# Side-chain changes in a minibinder against an ASCH domain

The surface this binder covers belongs to an ASCH domain protein from Rosistilla. It is built from strands, helices and loops, and it mixes arginines and exposed backbone groups with aromatic side chains and an acidic patch.

Target sequence: MSQPTRALSIRQPHAEAIMRGIKQIEYRSSATKIRERIYIYAALGRYDANDEAEWMDDYGITDVACDDLPRGVIVGTVELHDSNGGEWYLRRPQRATTLRKPENRANPVWFKPFG

Starting binder, 72 residues: SGLSLEEIERRAEEVADEFAALIRANAGTPRARRLFMRLIHALYEDYDSEENDPEAGAIIERILSRARELLR

Structure prediction before any mutation:
Amino acid sequence: MSQPTRALSIRQPHAEAIMRGIKQIEYRSSATKIRERIYIYAALGRYDANDEAEWMDDYGITDVACDDLPRGVIVGTVELHDSNGGEWYLRRPQRATTLRKPENRANPVWFKPFG
Amino acid sequence: SGLSLEEIERRAEEVADEFAALIRANAGTPRARRLFMRLIHALYEDYDSEENDPEAGAIIERILSRARELLR
């Protein structure tokens, strides 16, 4: 099985929701043709605290504070298997056993974290 | 890699206009709020990241402020 090559940059709490399997649809402004297993990079950027709290409630994540979620690191992988407009379908999340900082500079939307 | 601030504004406004129609069609229902939260998500994740300057974030917040009025 080949290693993923690209990472999706995404802020918390969405990255955690993906890794928990709660978030199976990623919402973007356009479709993607990418169909592969990808890294999930939890970006350093923050949303407004009230929006983060609302997402945490919607996701049902109550056992950790959003502030305590990992950022600036690869948190795992997930399969991007379909797209319908700006809805990107995700499945089979696999949480990283070790949180790694990327070797290369993060970019929206896609970047190659290693190599 | 990076879009100009003018292009970010143009694209973000187009996305916001599409969402505005959906939010209006669902006015007064929980779906309208969920659609607005999706708009916040899409605009920030596509157009404002660690590499965008603070001005991109300001543009996005201005557009979102306008769209937020649809929830009242």

The binder meets the target mainly through its second helix and the loop that follows. Every structure here is computed, and each outcome comes from scoring a predicted interface, not from a measurement. Each design is made from, and compared with, the best one so far, called the parent.

## Ser49 to Thr

What does an extra methyl group do at position 49 of the binder's loop?

Prediction: The design scores level with the parent. Serine rests against target Pro108, while threonine only grazes it, and binder Glu50 loses its hold on target Leu44. These losses appear to cost little, and Ser49 stays.

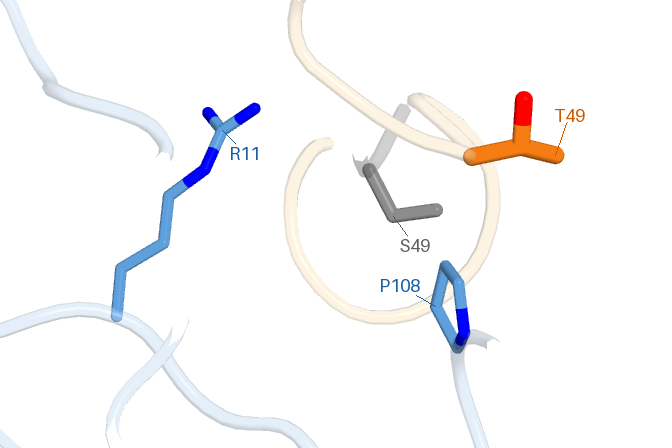
Ser49 to Thr, with the old side chain in gray, the new one in orange, and target Arg11 and Pro108 in blue. The close-ups each come from a single predicted structure, whose polar contacts are dashed; the text follows the consensus of the predictions, so the two can differ.

## Glu45 to Lys and Ser49 to Asp

What follows when the binder's second helix trades an acid for a base and its loop gains an acid?

Prediction: This pair scores far below the parent. Glu45 lies against target Ile10, Arg11 and Arg28 and hydrogen-bonds to target Tyr47 and the Arg11 backbone. The new complex cannot be placed reliably, so its contacts are unknown. Lysine near two arginines is plausibly repelled, but Asp49 may share the blame.

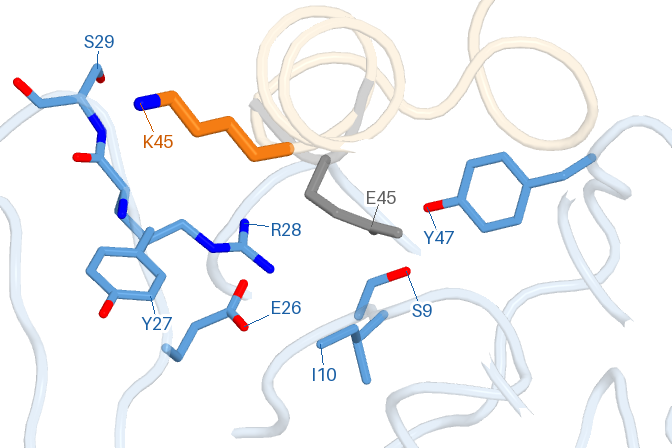
Glu45 to Lys, with target residues including Ile10, Arg28 and Tyr47.

## Gly57 to Arg

How does the binder fare with arginine replacing a glycine in its third helix?

Prediction: It scores above the parent. Glycine has no steady target contact, and arginine comes close to target Arg11, a like charge, which does not explain a gain. The benefit may be indirect: binder Glu45 gains a salt bridge to that arginine, and binder Tyr44 exchanges packing against it for a backbone hydrogen bond, although binder Asp48 loses such a bond. Arg57 is carried forward.

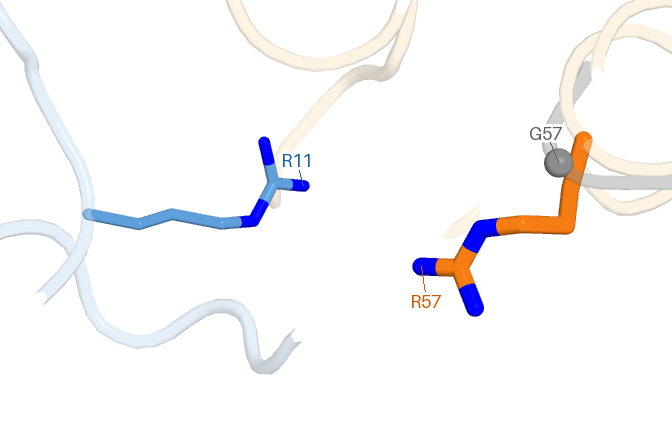
Gly57 to Arg, with target Arg11.

## His41 to Thr

What happens when a small polar side chain replaces the histidine in the binder's second helix?

Prediction: The score is about the same as the parent's. Histidine both touches and hydrogen-bonds to target His14 and Glu26. Threonine keeps only the bond to His14, while binder Tyr44 regains contact with target Arg11. The ring seems dispensable in this parent, but replacing it brings no gain, so His41 stays.

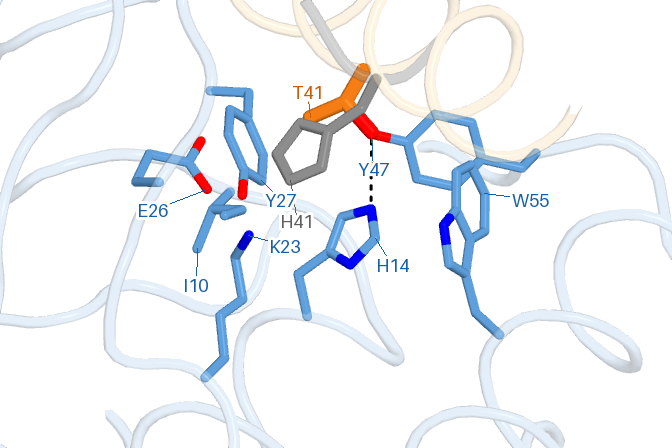
His41 to Thr, with target residues including His14, Glu26 and Trp55.

## Ala42 to Leu

How does a larger hydrophobic side chain do at position 42 of the binder's second helix?

Prediction: Leucine scores on a par with the parent. Alanine touches only target Arg28, and leucine reaches target Tyr27 as well. Binder His41 gains a hydrogen bond to the Tyr27 backbone, but binder Val15 and Tyr47 lose contact with target Ser29. The gains and losses may cancel, and leucine is not kept.

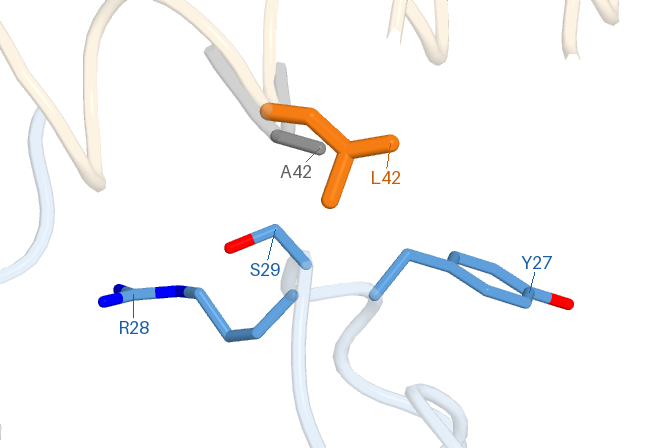
Ala42 to Leu, with target Tyr27, Arg28 and Ser29.

## Ala42 to Ile

What does isoleucine do at the same binder position?

Prediction: This design scores above the parent. Isoleucine extends alanine's contact with target Arg28 to both Tyr27 and Ser29, and binder His41 also settles against target Tyr27. Binder Val15 and Tyr47 again leave target Ser29, but isoleucine covers that residue itself. Branching nearer the backbone may be what lets it fit where leucine falls short. Ile42 joins Arg57 in the parent.

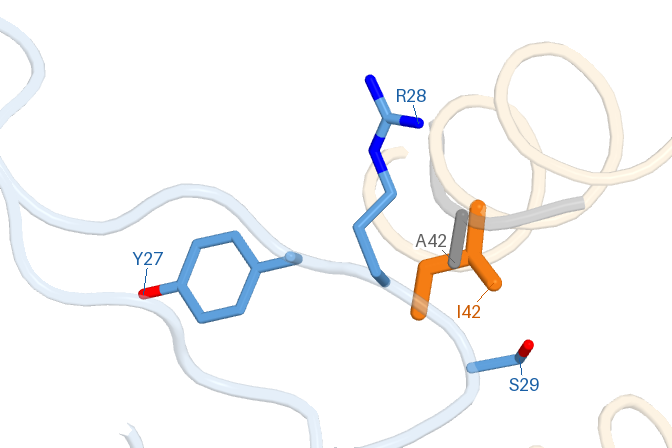
Ala42 to Ile, with target Tyr27, Arg28 and Ser29.

## Glu45 to Asn and Glu50 to Tyr

What comes of making two of the binder's interface glutamates neutral?

Prediction: Together they score level with the parent. Asn45 loses the salt bridge to target Arg11 but keeps the hydrogen bonds to target Arg28, Tyr47 and the Arg11 backbone. In the loop, Tyr50 gives up hydrogen bonds to target Tyr41 and the Leu44 backbone, lying instead against target Leu44 and Ala106. That packing, or new salt bridges from binder Arg33 and Arg68 to target Asp51, may compensate. Neither change is kept.

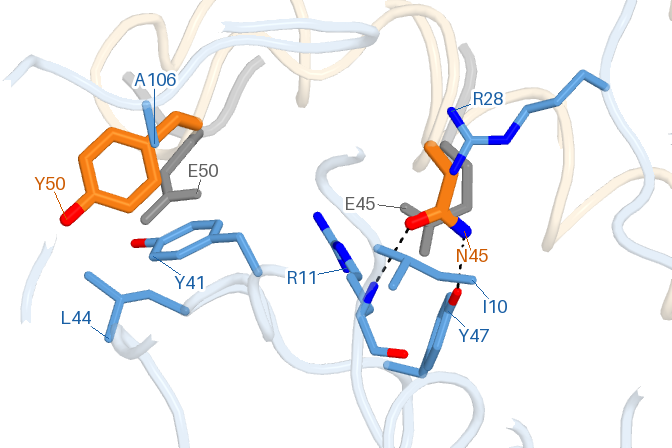
Glu45 to Asn and Glu50 to Tyr, with target residues including Arg11, Tyr41, Leu44 and Tyr47.

## Tyr44 to Asp

How does an acid compare with an aromatic ring at position 44 of the binder's second helix?

Prediction: Aspartate scores below the parent. It still touches target Arg11 and Tyr47, and it forms a salt bridge to Arg11 in place of a backbone hydrogen bond. However, binder Glu45 loses its own bridge to that arginine. The design seems merely to move a charge pair while giving up the ring's broad surface.

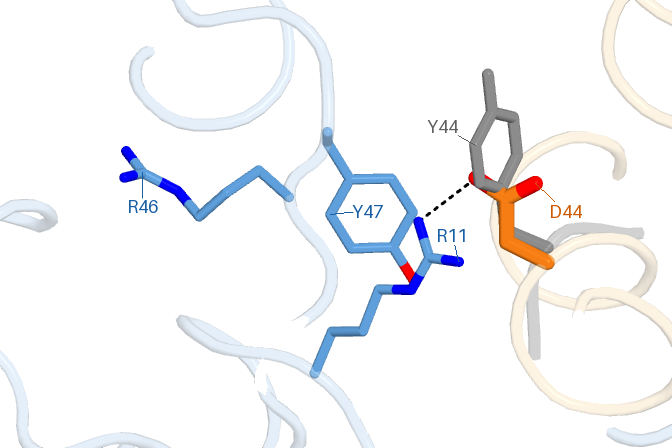
Tyr44 to Asp, with target Arg11, Arg46 and Tyr47.

## Ile40 to Trp and Ile42 to Trp

What is the effect of two tryptophans on the binder's second helix?

Prediction: The design scores far below the parent. Ile40 sits against target Tyr47 and Trp55, and Ile42 spans target Tyr27 to Ser29. With both enlarged, no dependable binding arrangement emerges. Crowding is a reasonable guess, though it cannot be assigned to either position.

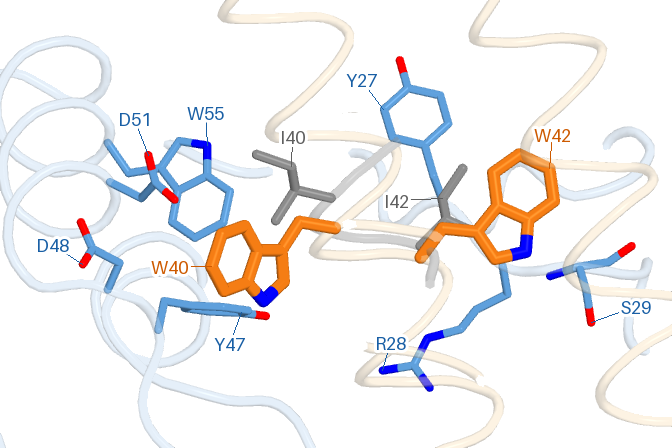
Ile40 to Trp and Ile42 to Trp, with target residues including Tyr27, Arg28, Tyr47 and Trp55.

## Ser49 to Asn

How does an amide compare with a hydroxyl at this binder loop position?

Prediction: The two score about the same. In this parent serine only brushes target Pro108, and asparagine makes fuller contact with it. Closer contact with the proline appears to be worth little, and Ser49 remains.

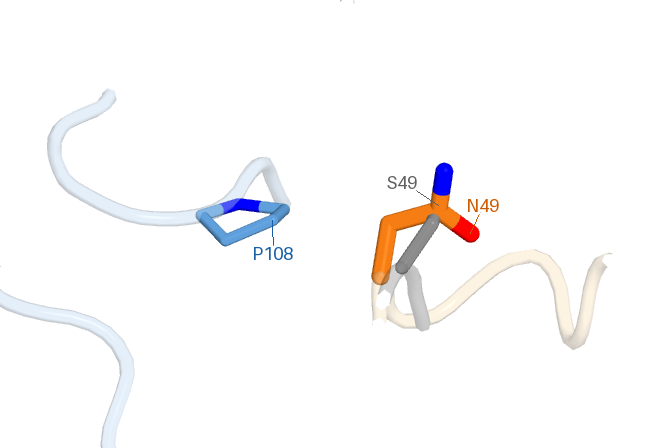
Ser49 to Asn, with target Pro108.

## Glu50 to Asn

What happens when this glutamate in the binder's loop becomes a shorter, neutral amide?

Prediction: The score falls far below the parent's. Glutamate hydrogen-bonds to target Tyr41 and the Leu44 backbone and nestles against both residues and Ala43. Asparagine finds no lasting contact, and binder Ile40 and His41 lose target Tyr47 and Tyr27, respectively. Since neutral Tyr50 is tolerated alongside Asn45, the likely problem is losing the bonds and the packing together.

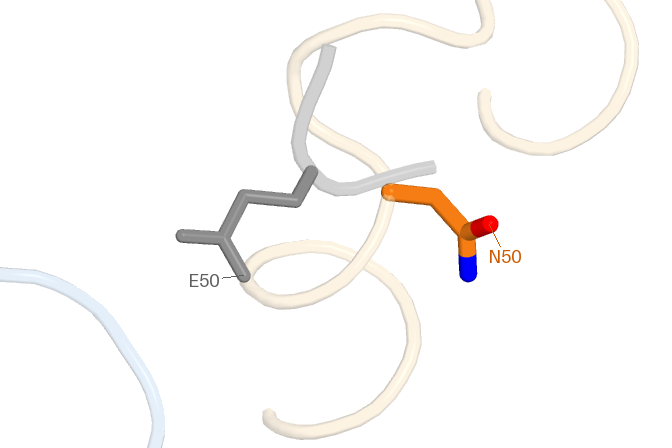
Glu50 to Asn, with the parent binder overlaid on the new pose.

## Asp46 to Ala

What does trimming this aspartate do near the end of the binder's second helix?

Prediction: Alanine scores far below the parent. Aspartate forms a salt bridge with target Arg28 and hydrogen-bonds to both the side chain and backbone of target Ser29. A methyl group can do neither, and it makes no steady contact. Binder His41 and Tyr44 lose contacts too, suggesting that Asp46 helps seat the helix.

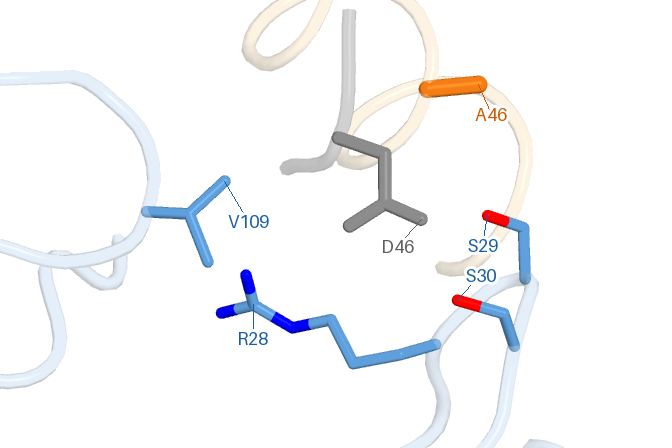
Asp46 to Ala, with target Arg28, Ser29, Ser30 and Val109.

## Ile40 to Arg

How does a long, positive side chain fare at binder position 40?

Prediction: It scores even with the parent. Arginine gives up isoleucine's contact with target Tyr47, keeps target Trp55, and forms salt bridges with target Asp51 and Glu54. Binder Met37, Tyr44 and Glu45 each lose some packing. The new charge pairs may only repay those losses, and Ile40 stays.

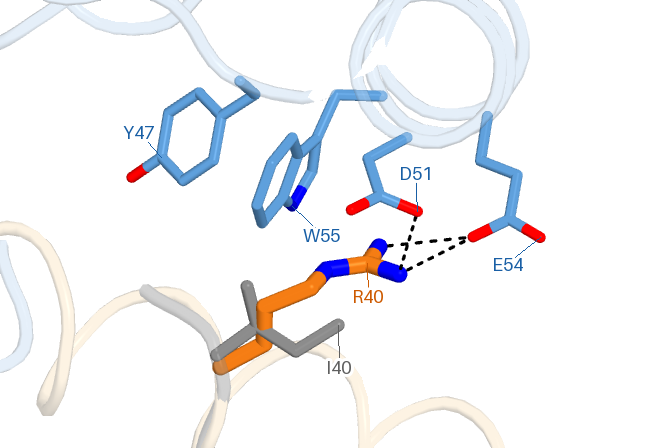
Ile40 to Arg, with target Tyr47, Asp51, Glu54 and Trp55.

## Glu45 to Asp and Glu51 to Gln

What results from shortening an acid in the binder's helix and neutralizing one in its loop?

Prediction: The pair scores above the parent. Asp45 keeps glutamate's hydrogen bonds but loses the salt bridge to target Arg11 and the packing against target Arg28. Gln51 exchanges a salt bridge with target Arg105 for contact with target Gly45 and a hydrogen bond to the target Arg46 backbone. Binder His41 shifts from target Tyr27 toward target Ile10, Tyr47 and Trp55. A closer fit may outweigh the lost charge pairs, though this design cannot separate the two changes. Both are carried forward.

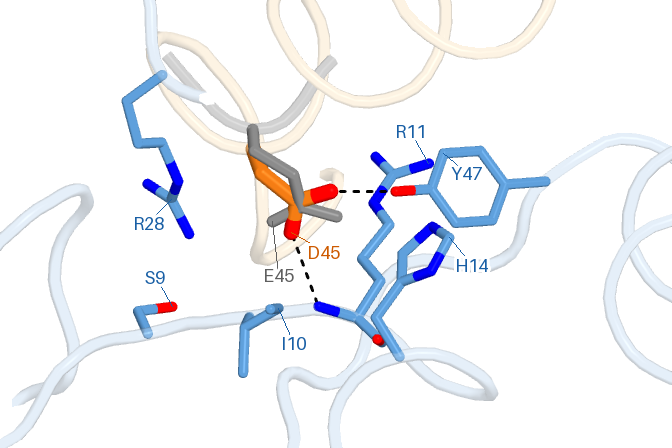
Glu45 to Asp, with target residues including Ile10, Arg11, Arg28 and Tyr47.

## Ile40 to Ser

What does a small polar residue do at binder position 40?

Prediction: Serine scores far below the parent. It scarcely reaches target Tyr47 and Trp55, the rings that isoleucine covers. Farther along, binder Ser49 loses the hydrogen bonds it makes in this parent to target Ser9, Arg11 and Gly45. Given that arginine is tolerated, position 40 probably needs enough hydrocarbon to reach the aromatic patch.

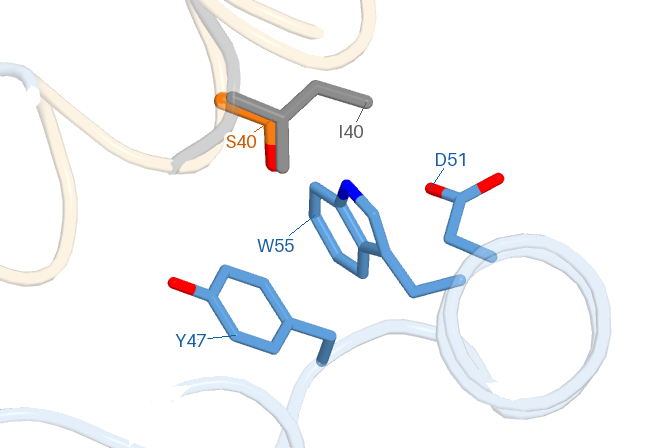
Ile40 to Ser, with target Tyr47, Asp51 and Trp55.

## Ile42 to Arg and Ser49 to Asp

How does the binder respond to a new positive charge in its helix and a negative one in its loop?

Prediction: This design scores far below the parent. Arg42 hydrogen-bonds to target Ser29 and the Arg28 backbone but leaves target Tyr27. Asp49 touches target Pro108 in place of serine's bonds to target Ser9, Arg11 and Gly45, and binder Asp45 loses contacts with target Ile10 and Arg28. Either change, or both, could be responsible.

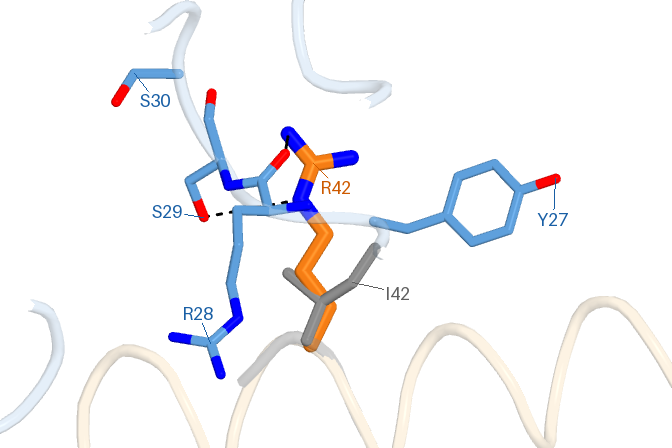
Ile42 to Arg, with target Tyr27, Arg28, Ser29 and Ser30.

## His41 to Lys and Ser49 to Tyr

What do a lysine in the binder's helix and a tyrosine in its loop do together?

Prediction: They score below the parent. Lys41 turns histidine's hydrogen bond with target Glu26 into a salt bridge, but it loses the bond to target Tyr47 and approaches the positive target Arg28. Tyr49 leans on target Pro108 without serine's hydrogen bonds. Repulsion and a less well anchored loop are both plausible causes.

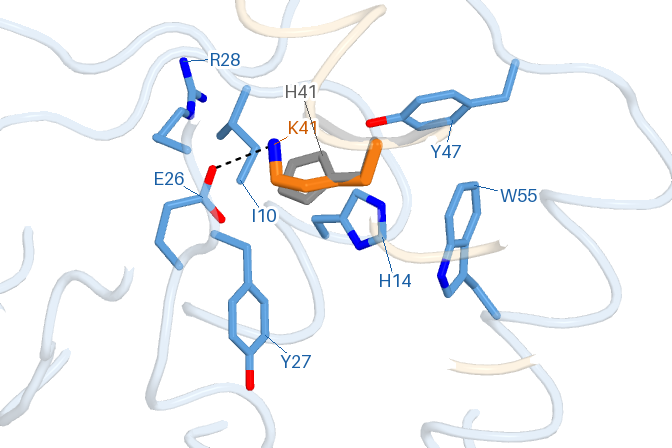
His41 to Lys, with target residues including His14, Glu26, Arg28 and Trp55.

## Glu50 to Asp

What happens when the acid at binder position 50 is one carbon shorter?

Prediction: The design scores level with the parent. Aspartate preserves the hydrogen bonds to target Tyr41 and the Leu44 backbone, losing only the contact with target Ala106. The contrast with similarly sized asparagine, tried in an earlier parent, suggests that a short side chain needs a carboxylate to hold this site. Glu50 stays.

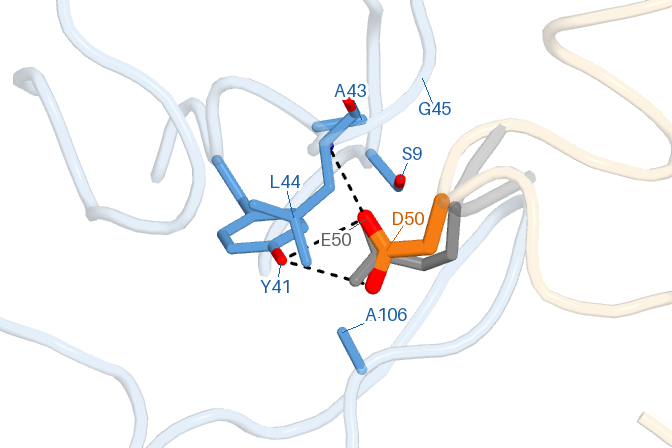
Glu50 to Asp, with target residues including Tyr41, Leu44 and Ala106.

## Met37 to Arg and Asp45 to Glu

What follows from placing arginine at position 37 of the binder's second helix and restoring glutamate at 45?

Prediction: The combination scores below the parent. Arg37 forms salt bridges with target Glu54 and Asp58 but drops methionine's contact with target Asp51, and binder Arg33 loses its bridge to Glu54. Glu45 regains the bridge to target Arg11, while binder His41 loses target Ile10 and Tyr47. The binder's arginines may compete for one acid, or the longer glutamate may displace His41; the pair does not tell these apart.

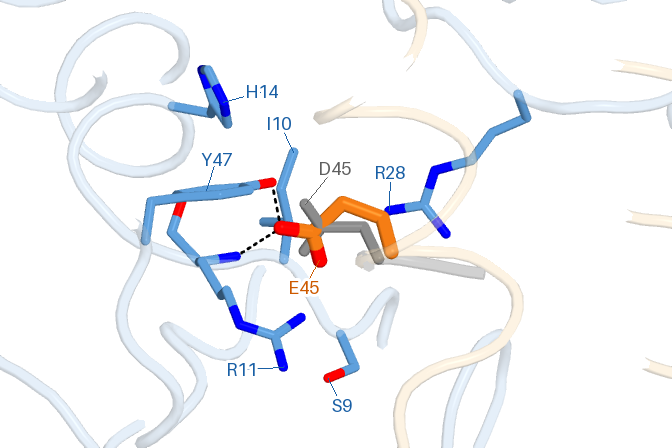
Asp45 to Glu, with target residues including Ile10, Arg11, Arg28 and Tyr47.

## Ala42 to Ile, Glu45 to Asp, Glu51 to Gln and Gly57 to Arg

The best design of the series carries these four changes. It scores far above the starting binder, and its interface is predicted with confidence.

Its sequence: SGLSLEEIERRAEEVADEFAALIRANAGTPRARRLFMRLIHILYDDYDSEQNDPEARAIIERILSRARELLR

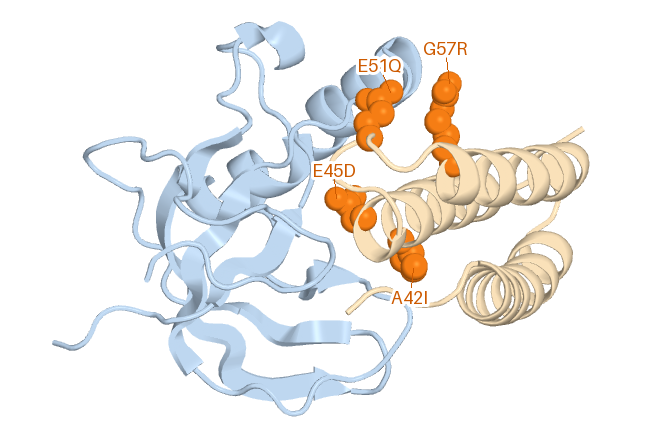
The whole complex, with the target in pale blue, the binder in pale orange, and side chains that differ from the start as orange spheres.

## What this target wants from a binder

The predictions favor a helix that combines moderate hydrophobic packing with well-placed hydrogen bonds. Binder Met37, Ile40 and Tyr44 cover the patch around target Tyr47 and Trp55, with binder Arg33 pairing with the acids beside it. Position 40 needs reach, which isoleucine or arginine supplies, and position 44 prefers tyrosine to aspartate. At 42, isoleucine does best against target Tyr27 to Ser29. Position 41 accepts histidine or, in an earlier parent, threonine.

Among the binder's polar residues, the predictions favor Asp46 against target Arg28 and Ser29, a hydrogen-bond acceptor at 45, and either acid at 50, where tyrosine is tolerated alongside Asn45. The best design pairs Asp45 with Gln51 and keeps a small serine at 49, bonded into the target. Binder Arg57 helps for reasons the contacts leave unclear.

The single changes to avoid in the binder are serine at 40, aspartate at 44, alanine at 46 and asparagine at 50. Tryptophans at 40 and 42, positive charges at 37, 41, 42 or 45, and aspartate or tyrosine at 49 are suspect, though tested only in pairs. An added salt bridge does not reliably improve predicted binding here, so it should be weighed against the packing and hydrogen bonds it displaces.